# Side-chain swaps in an antibody Fv against high mobility group protein dsp1

The target was high mobility group protein dsp1 from Anaeramoeba ignava, possibly a single domain of it.

Target sequence: MSSSSNQKNLQKPKRPLSAFLIFCRENRETIKQQNPNMKMSELTKQLAEIWKSLTDEEKQIYQDQAQQLKNEYEIALRDYENQNN

Starting Fv, with heavy (HC) and light (LC) chains each numbered sequentially: VH: DVQLQESGPSLVKPSQTLSLTCSVTGDSVSNGRWSWIRKFPGNRLEYMGYVVSSDITIYNPSLKSRISITRDTSKNQYYLDLNSVTTEDTATYYCANSGGEYWGQGTLVTVSA VL: DIVLTQSPATLSVTPGNSVSLSCRASQSVSKGLHWYQQKSHESPRLLIKYASKRVSGIPSRFRGRGRGTRFRLSINSVETEDFGMYFCQQSKRLPFTFGGGTKLEIK

Here is the predicted structure of the unmutated complex.
């Protein structure tokens, strides 16, 4: 006889980081070190300009990571939703 | 076909500024990213930094405020300035495109009194 | 900084034999790892980009593999023109860094 009394509550998964946000997370400290007193808004602008300068091939390693996170998110979201049925 | 060529002095005295030029043909320095790399005696390579089309520069923190990379799009050239050199800056200096498929031939710079 | 450790430092081989060169990263670089060859009195030559993508014009005896922190460059049937230095380089996190190199020399 199957038992379904296990009542672990899954939390709703958080949305995955985009390729650009993964790039920012990985490189923010190096850019900040060039001007430690830089405002956060200027730091974000510089990261965006560097990202814009990347070729499609250079962006691909971040896009692959973002796709992996998205795949994991979709599995976790489906599991979360299934527990609520 | 893209070609890069370094030029500048081969001997620099300590405390002076090392200044090099990279001349580019077959591509425009107004686009993309353009890099300086150096190879020390003993085969250690160091990525010094690069400049992008918006004139944002990225420098290796090991060089702190000593390094400046600039470009002149009218001459299709970009430049390395390294301030306050010591004998430890003796190296072969290369310019290269960001993908690393095209390099200059390299120029040996000796820092000696 | 991401440290890239190459081994062995020197690899002696008779032409015709195959070799494998190792590059280990101090933290994951995903597939952002590239291989260069540098012969005496020449500039570095890009062989493999993004762990496994052979650059146009590079002989098929050169093959790269790996991801994350462990990477290898294989050379099947080493030829006399293959002797020289081999460097790995990562482009995942600034500042970009190089490994210390492996010297491939004739046995």
């Amino acid at each position: 006889m199957s038992s379904s009394s296990n009542q672990k509550n899954l939390q709703k998964p958080k949305r995955p980081l985009s390729a650009f946000l993964i790039f920012c997370r990985e490189n923010r400290e190096t850019i900040k070190q060039q001007n430690p007193n830089m405002k956060m808004s200027e730091l974000t602008k510089q990261l965006a300009e560097i990202w814009k300068s990347l070729t499609d091939e250079e962006k691909q390693i971040y896009q692959d990571q973002a796709q992996q996170l998205k795949n994991e998110y979709e599995i976790a979201l489906r599991d979360y939703e299934n527990q609520n049925n | 076909d893209v070609q890069l060529q370094e030029s500048g002095p081969s001997l620099v005295k300590p405390s002076q500024t090392l200044s090099l030029t990279c001349s580019v043909t077959g591509d425009s320095v107004s686009n993309g990213r353009w890099s300086w790399i150096r190879k020390f005696p003993g085969n250690r390579l160091e990525y010094m930094g690069y400049v992008v089309s918006s004139d944002i520069t990225i420098y290796n923190p090991s060089l702190k405020s000593r390094i400046s990379i600039t470009r002149d799009t009218s001459k299709n050239q970009y430049y390395l300035d390294l301030n306050s050199v010591t004998t430890e800056d003796t190296a072969t200096y290369y310019c290269a495109n960001s993908g690393g498929e095209y390099w200059g031939q390299g120029t040996l710079v000796t820092v000696s009194a | 900084d991401i440290v890239l450790t190459q081994s062995p430092a020197t690899l002696s081989v008779t032409p015709g034999n195959s070799v494998s060169l190792s590059c280990r990263a101090s933290q994951s670089v995903s597939k952002g790892l590239h291989w260069y060859q540098q012969k005496s009195h020449e500039s570095p030559r890009l062989l493999i980009k993004y762990a496994s993508k052979r650059v146009s014009g590079i002989p098929s005896r050169f093959r790269g593999r790996g991801r994350g922190t462990r990477f290898r460059l294989s050379i099947n049937s080493v030829e006399t023109e293959d002797f020289g230095m081999y460097f790995c380089q990562q482009s995942k996190r600034l500042p970009f860094t190089f490994g210390g190199g492996t010297k491939l020399e004739i046995k």

All structures and binding outcomes here are computed predictions, and none comes from an assay.

## LC S30→A

LC S30, in CDR-L1, had no steady contact with the target. The variant carrying alanine there was predicted to match the running best, at this point the starting design, and was not kept.

Alanine only brushed target I61. Elsewhere, HC R33 stopped packing on target S53 and LC R93 lost its hydrogen bond to the backbone of target E26, at no evident cost.

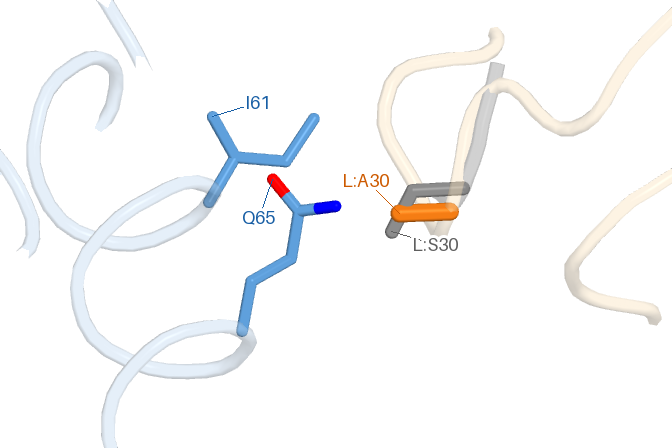
LC S30→A near target I61 and Q65, with the old side chain gray, the new one orange and target residues blue. Only one of the repeated predictions is pictured each time, with dashes for its possible hydrogen bonds; the description keeps to bonds found in a majority of the models.

## LC G32→D + LC K92→S

LC G32, in CDR-L1, grazed target I61. LC K92, in CDR-L3, formed a salt bridge with target E26, packed on I61 and Y62, and hydrogen-bonded to Q65 and, through the backbone, to Y62. Swapped into the running best, the pair severely impaired predicted binding and was dropped.

The complex could not be modelled with confidence. Shortening a well-connected lysine and bringing an acid toward an acidic surface were both plausible causes.

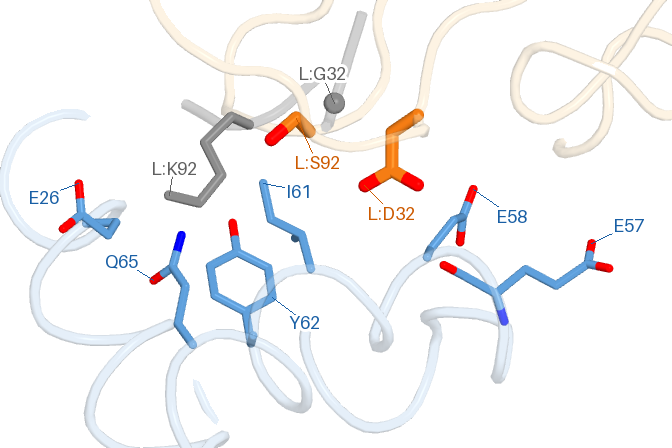
LC G32→D + LC K92→S with target E26, E57, E58, I61, Y62 and Q65.

## HC S54→T + LC R93→N

HC S54, in CDR-H2, lightly touched target E49. LC R93, in CDR-L3, packed on target E26, formed a salt bridge with it and hydrogen-bonded to its backbone. Predicted binding was preserved under these swaps, and the running best stood.

Threonine skimmed E49 as serine had, while asparagine made only faint contact with target E26, N27 and Y62. The arginine's salt bridge appeared dispensable, as charge pairs exposed to water often are.

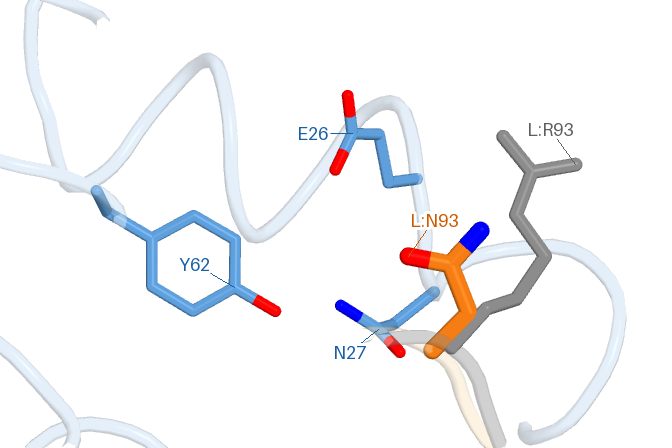
LC R93→N with target E26, N27 and Y62.

## HC I56→R

HC I56, in CDR-H2, packed on target Q46, E49 and I50. The arginine variant performed about as well as the running best in modelled binding and was set aside.

Arginine still lay against Q46 and E49 and reached target E42 for a salt bridge. However, it gave up I50 and approached the like charge of target K45, while HC R33 stopped packing on target S53. Gains and losses may have cancelled.

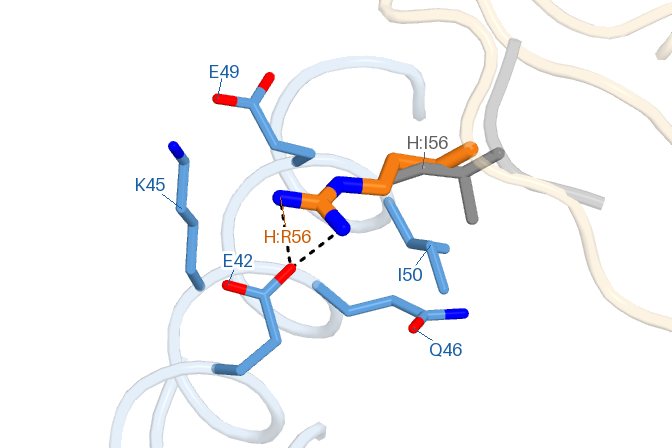
HC I56→R with target E42, K45, Q46, E49 and I50.

## LC R93→Y

This swap replaced the arginine that packed against and bonded to target E26 with an aromatic ring. It did not appreciably alter predicted binding and was not adopted.

Tyrosine packed on E26 without the salt bridge or hydrogen bond, and HC R33 again lost its packing on target S53. Positive charge seemed optional at LC 93.

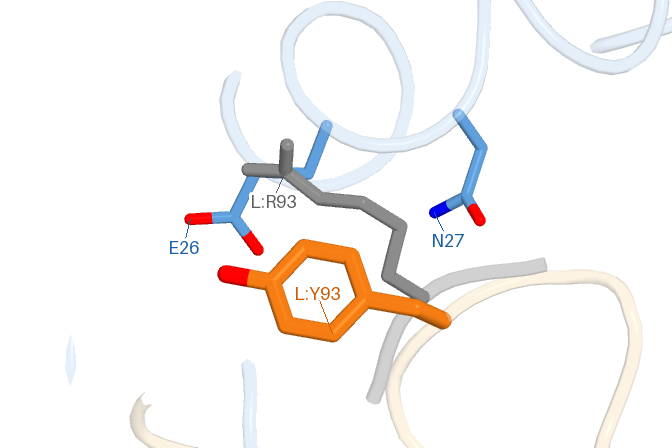
LC R93→Y with target E26 and N27.

## LC G32→E

LC G32, which has no side chain, just reached target I61. With glutamate in its place, predicted binding was impaired, so glycine stayed.

Glutamate packed on I61, but LC K92 lost its own hold on that residue. HC R33 also stopped packing on target S53, and HC T57 lost its backbone hydrogen bond to target Q34. The added side chain probably crowded the interface, which would also fit the earlier pair containing aspartate.

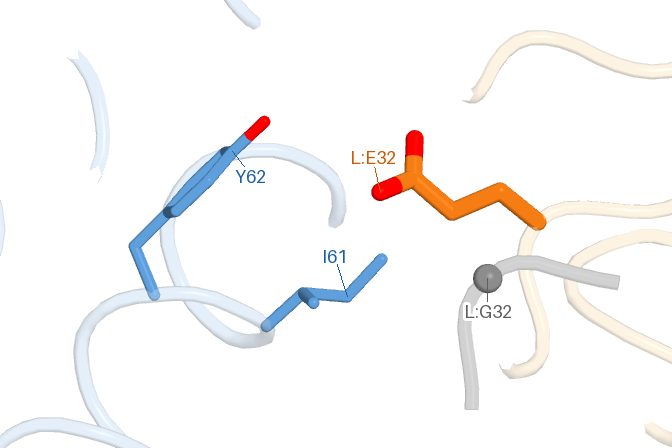
LC G32→E with target I61 and Y62.

## HC I56→M

Here the branched isoleucine resting on target Q46, E49 and I50 became a flexible methionine. This variant was computed to bind on a par with the running best, which remained in place.

Methionine covered the same residues. Together with the arginine result, this suggested that the site accepted various side chains with enough aliphatic length to lie along the target helix.

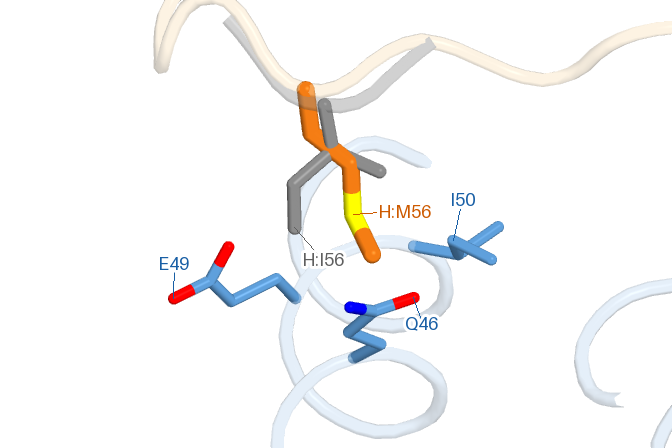
HC I56→M with target Q46, E49 and I50.

## LC R93→K

Lysine retained the charge of LC R93, the salt-bridge partner of target E26, but lacked its guanidinium group. The swap left predicted binding essentially unchanged and was not kept.

Lysine packed on E26 with neither a salt bridge nor a hydrogen bond, and HC R33 no longer packed on target S53. Once more, the arginine's polar contacts seemed to contribute little.

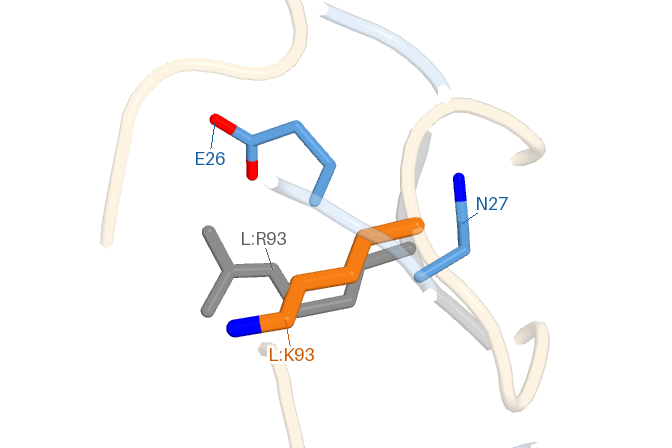
LC R93→K with target E26 and N27.

## HC I58→V

HC I58, in CDR-H2, packed on the hydrophobic target residues I31 and I50. Predicted binding improved with valine, and this variant became the running best.

Although one carbon smaller, valine kept both partners. LC L94 now packed on I31 too, while HC R33 lost its packing on target S53. Trimming the side chain may have let both antibody chains settle more closely around this nonpolar patch.

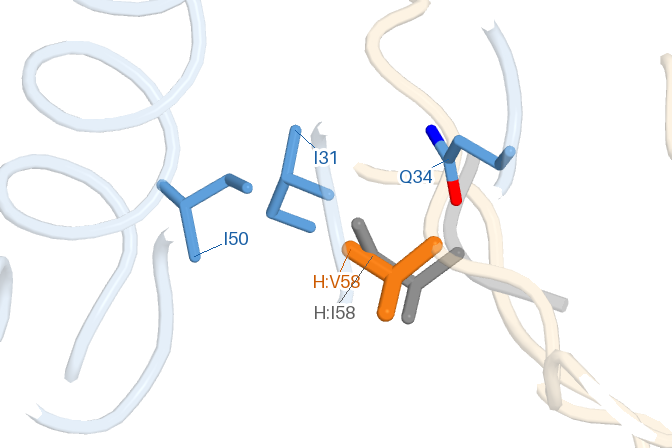
HC I58→V with target I31, Q34 and I50.

## LC K92→H + LC R93→N

Both of these CDR-L3 residues formed salt bridges with target E26, and LC K92 also engaged target I61, Y62 and Q65. The double variant fell short of the running best in predicted binding and was discarded.

Histidine kept only the packing and backbone hydrogen bond with Y62. Asparagine hydrogen-bonded to E26, and HC P61 lost its packing on target Q33. Because asparagine had been tolerated earlier, reduced coverage by LC 92 was the likelier cause, though histidine was not tested alone.

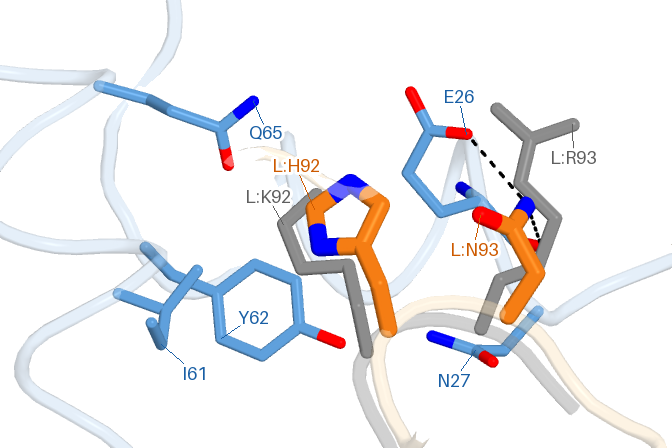
LC K92→H + LC R93→N with target E26, N27, I61, Y62 and Q65.

## HC S54→D + LC K31→R

HC S54 skimmed target E49, and LC K31, in CDR-L1, skimmed target I61. Together the swaps boosted predicted binding, and both entered the running best.

Aspartate made no steady contact and arginine still only grazed I61, so their own contacts did not explain the gain, and neither could be credited alone. Elsewhere, HC R33 packed on target S53 and hydrogen-bonded to its backbone, and LC K49 packed on target E57. HC V52 let go of target S53, and LC L94 of target I31.

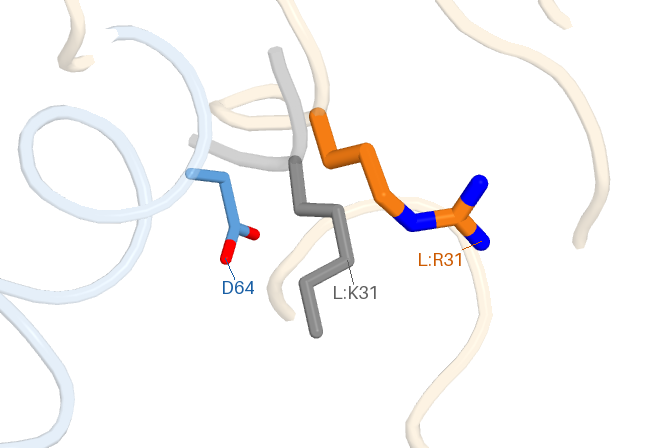
LC K31→R with target D64.

## HC S53→L

HC S53, in CDR-H2, made no lasting target contact. With leucine there, predicted binding was greatly impaired, and serine was retained.

Leucine found no partner either. The neighbouring HC D54 came close to the like-charged target E49, and LC K92 stopped packing on target E26. The bulkier residue may have shifted the loop, but these contacts hardly accounted for so large a loss.

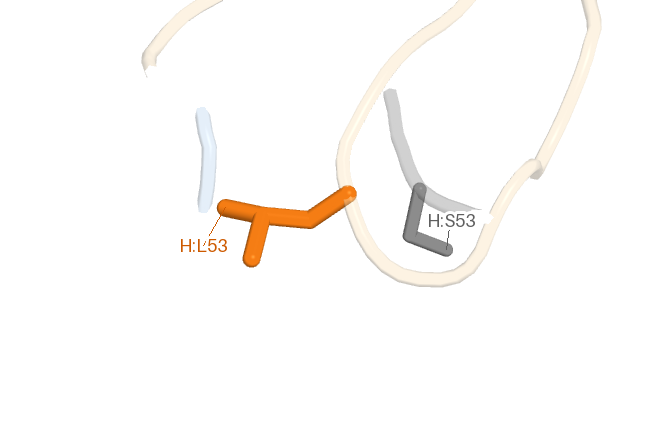
HC S53→L, with no target residue close enough to draw.

## LC K92→F

LC K92 packed on target E26, I61 and Y62, with a salt bridge to E26, a hydrogen bond to Q65 and a backbone hydrogen bond to Y62. The phenylalanine variant outperformed the running best in predicted binding and replaced it.

The ring preserved the packing and the backbone bond while giving up the other polar contacts. LC S30 gained a hydrogen bond to the backbone of target I61. The site apparently valued nonpolar coverage over charge, consistent with the poorer pairs containing the smaller, more polar serine or histidine.

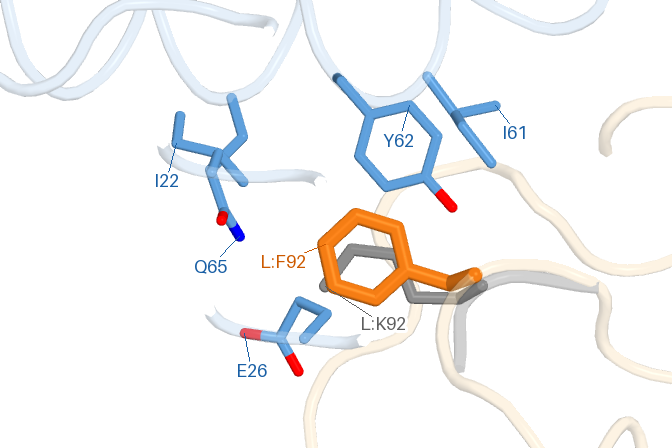
LC K92→F with target I22, E26, I61, Y62 and Q65.

## HC V58→N + LC K53→N

HC V58 packed on target I31 and I50, while LC K53, in CDR-L2, formed a salt bridge with target E57. Introducing both asparagines weakened modelled binding, and the pair was rejected.

HC N58 only brushed target T30, I31 and Q34, and LC N53 scarcely reached E57. The loss of hydrophobic packing, of the charge pair, or of both could have been responsible.

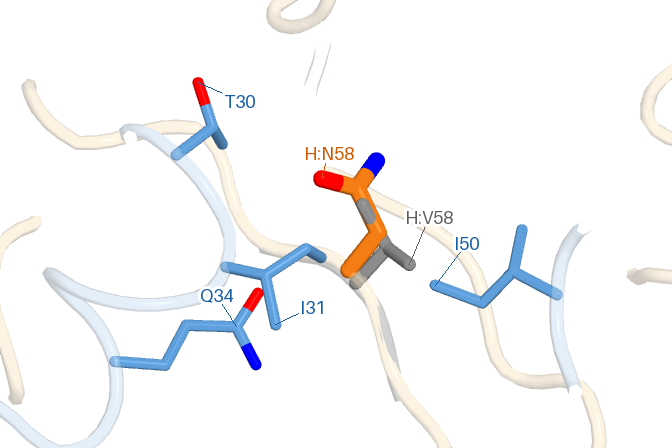
HC V58→N with target T30, I31, Q34 and I50.

## HC Y50→I + LC S91→V

HC Y50, in CDR-H2, lightly touched target I50, and LC S91, in CDR-L3, lightly touched target I61 and Y62. Predicted binding held roughly level, so neither swap was carried forward.

Isoleucine made no steady contact, and valine remained as marginal as serine. HC V52 took over packing on target I50 from HC V58, and LC Q27 hydrogen-bonded to target E26. Packing was lost between HC Y59 and target Q34 and between LC L94 and target N27. The contacts seemed to be redistributed without net benefit.

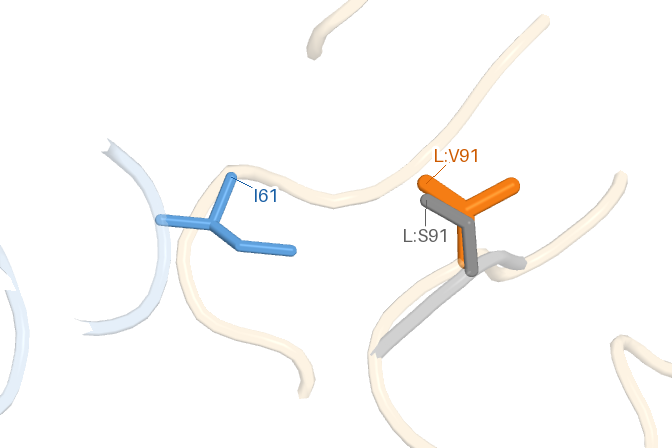
LC S91→V with target I61.

## LC G32→F

This swap put a large ring in place of the glycine that grazed target I61. The variant was predicted to bind far more weakly than the running best and was dropped.

Phenylalanine packed on target E58, I61 and Y62, and LC R31 gained a salt bridge with target D64. However, HC R33 and LC S30 lost their hydrogen bonds to the backbones of target S53 and I61, respectively, and HC P61 left target Q33. Since acidic and aromatic replacements both fared poorly, lack of room was the simplest explanation.

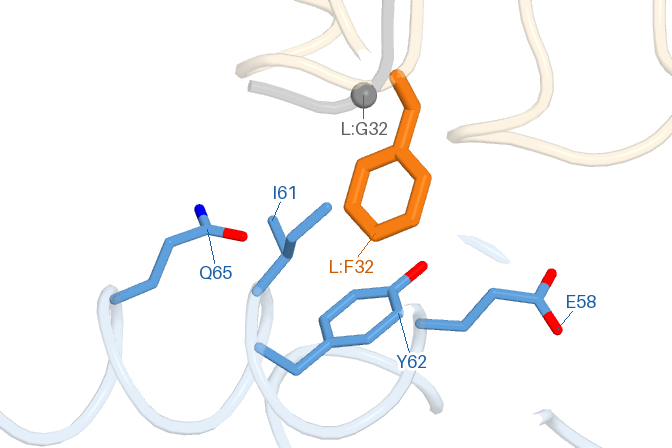
LC G32→F with target E58, I61, Y62 and Q65.

## The overall best design

The best design carried HC S54→D + HC I58→V + LC K31→R + LC K92→F. It was predicted to bind far better than the start, with a confidently modelled interface.

Final sequences: VH: DVQLQESGPSLVKPSQTLSLTCSVTGDSVSNGRWSWIRKFPGNRLEYMGYVVSDDITVYNPSLKSRISITRDTSKNQYYLDLNSVTTEDTATYYCANSGGEYWGQGTLVTVSA VL: DIVLTQSPATLSVTPGNSVSLSCRASQSVSRGLHWYQQKSHESPRLLIKYASKRVSGIPSRFRGRGRGTRFRLSINSVETEDFGMYFCQQSFRLPFTFGGGTKLEIK

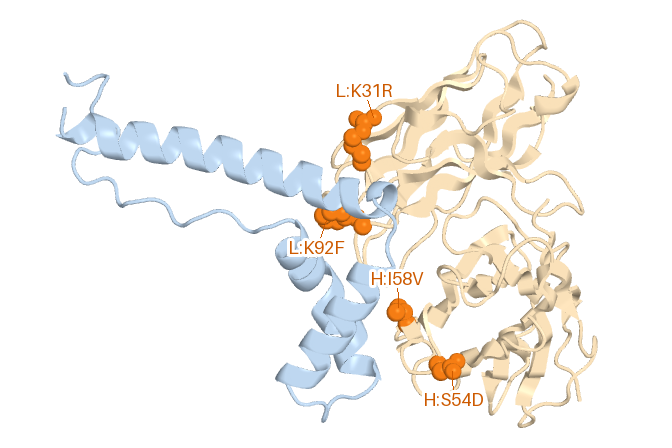
The whole final complex, with the target pale blue, the binder pale orange and side chains that differ from the start as orange spheres.

## What this target wants from a binder

The predictions favored well-fitted nonpolar side chains at two patches: a compact valine at HC 58 against target I31 and I50, and phenylalanine at LC 92 across target E26, I61 and Y62. HC 56 accepted isoleucine, methionine or arginine along target Q46 and E49, and LC 93 tolerated charged, polar and aromatic residues beside target E26.

Around these, the model placed positive side chains on an acidic stretch, with HC R33 at target E58 and LC K49 and K53 at target E57, while LC Y50 packed alongside. Backbone hydrogen bonds tied HC T57 and Y59 to target Q34, and LC L94 to target N27 and T30. None of these binder residues was swapped on its own, so their individual worth remained uncertain.

The predictions also favored keeping glycine at LC 32 and serine at HC 53, and retaining HC D54 and LC R31 together. They argued against bulk at LC 32 or HC 53 and, less firmly because those swaps came in pairs, against smaller polar residues at LC 92, asparagine at HC 58 or loss of the charge at LC 53.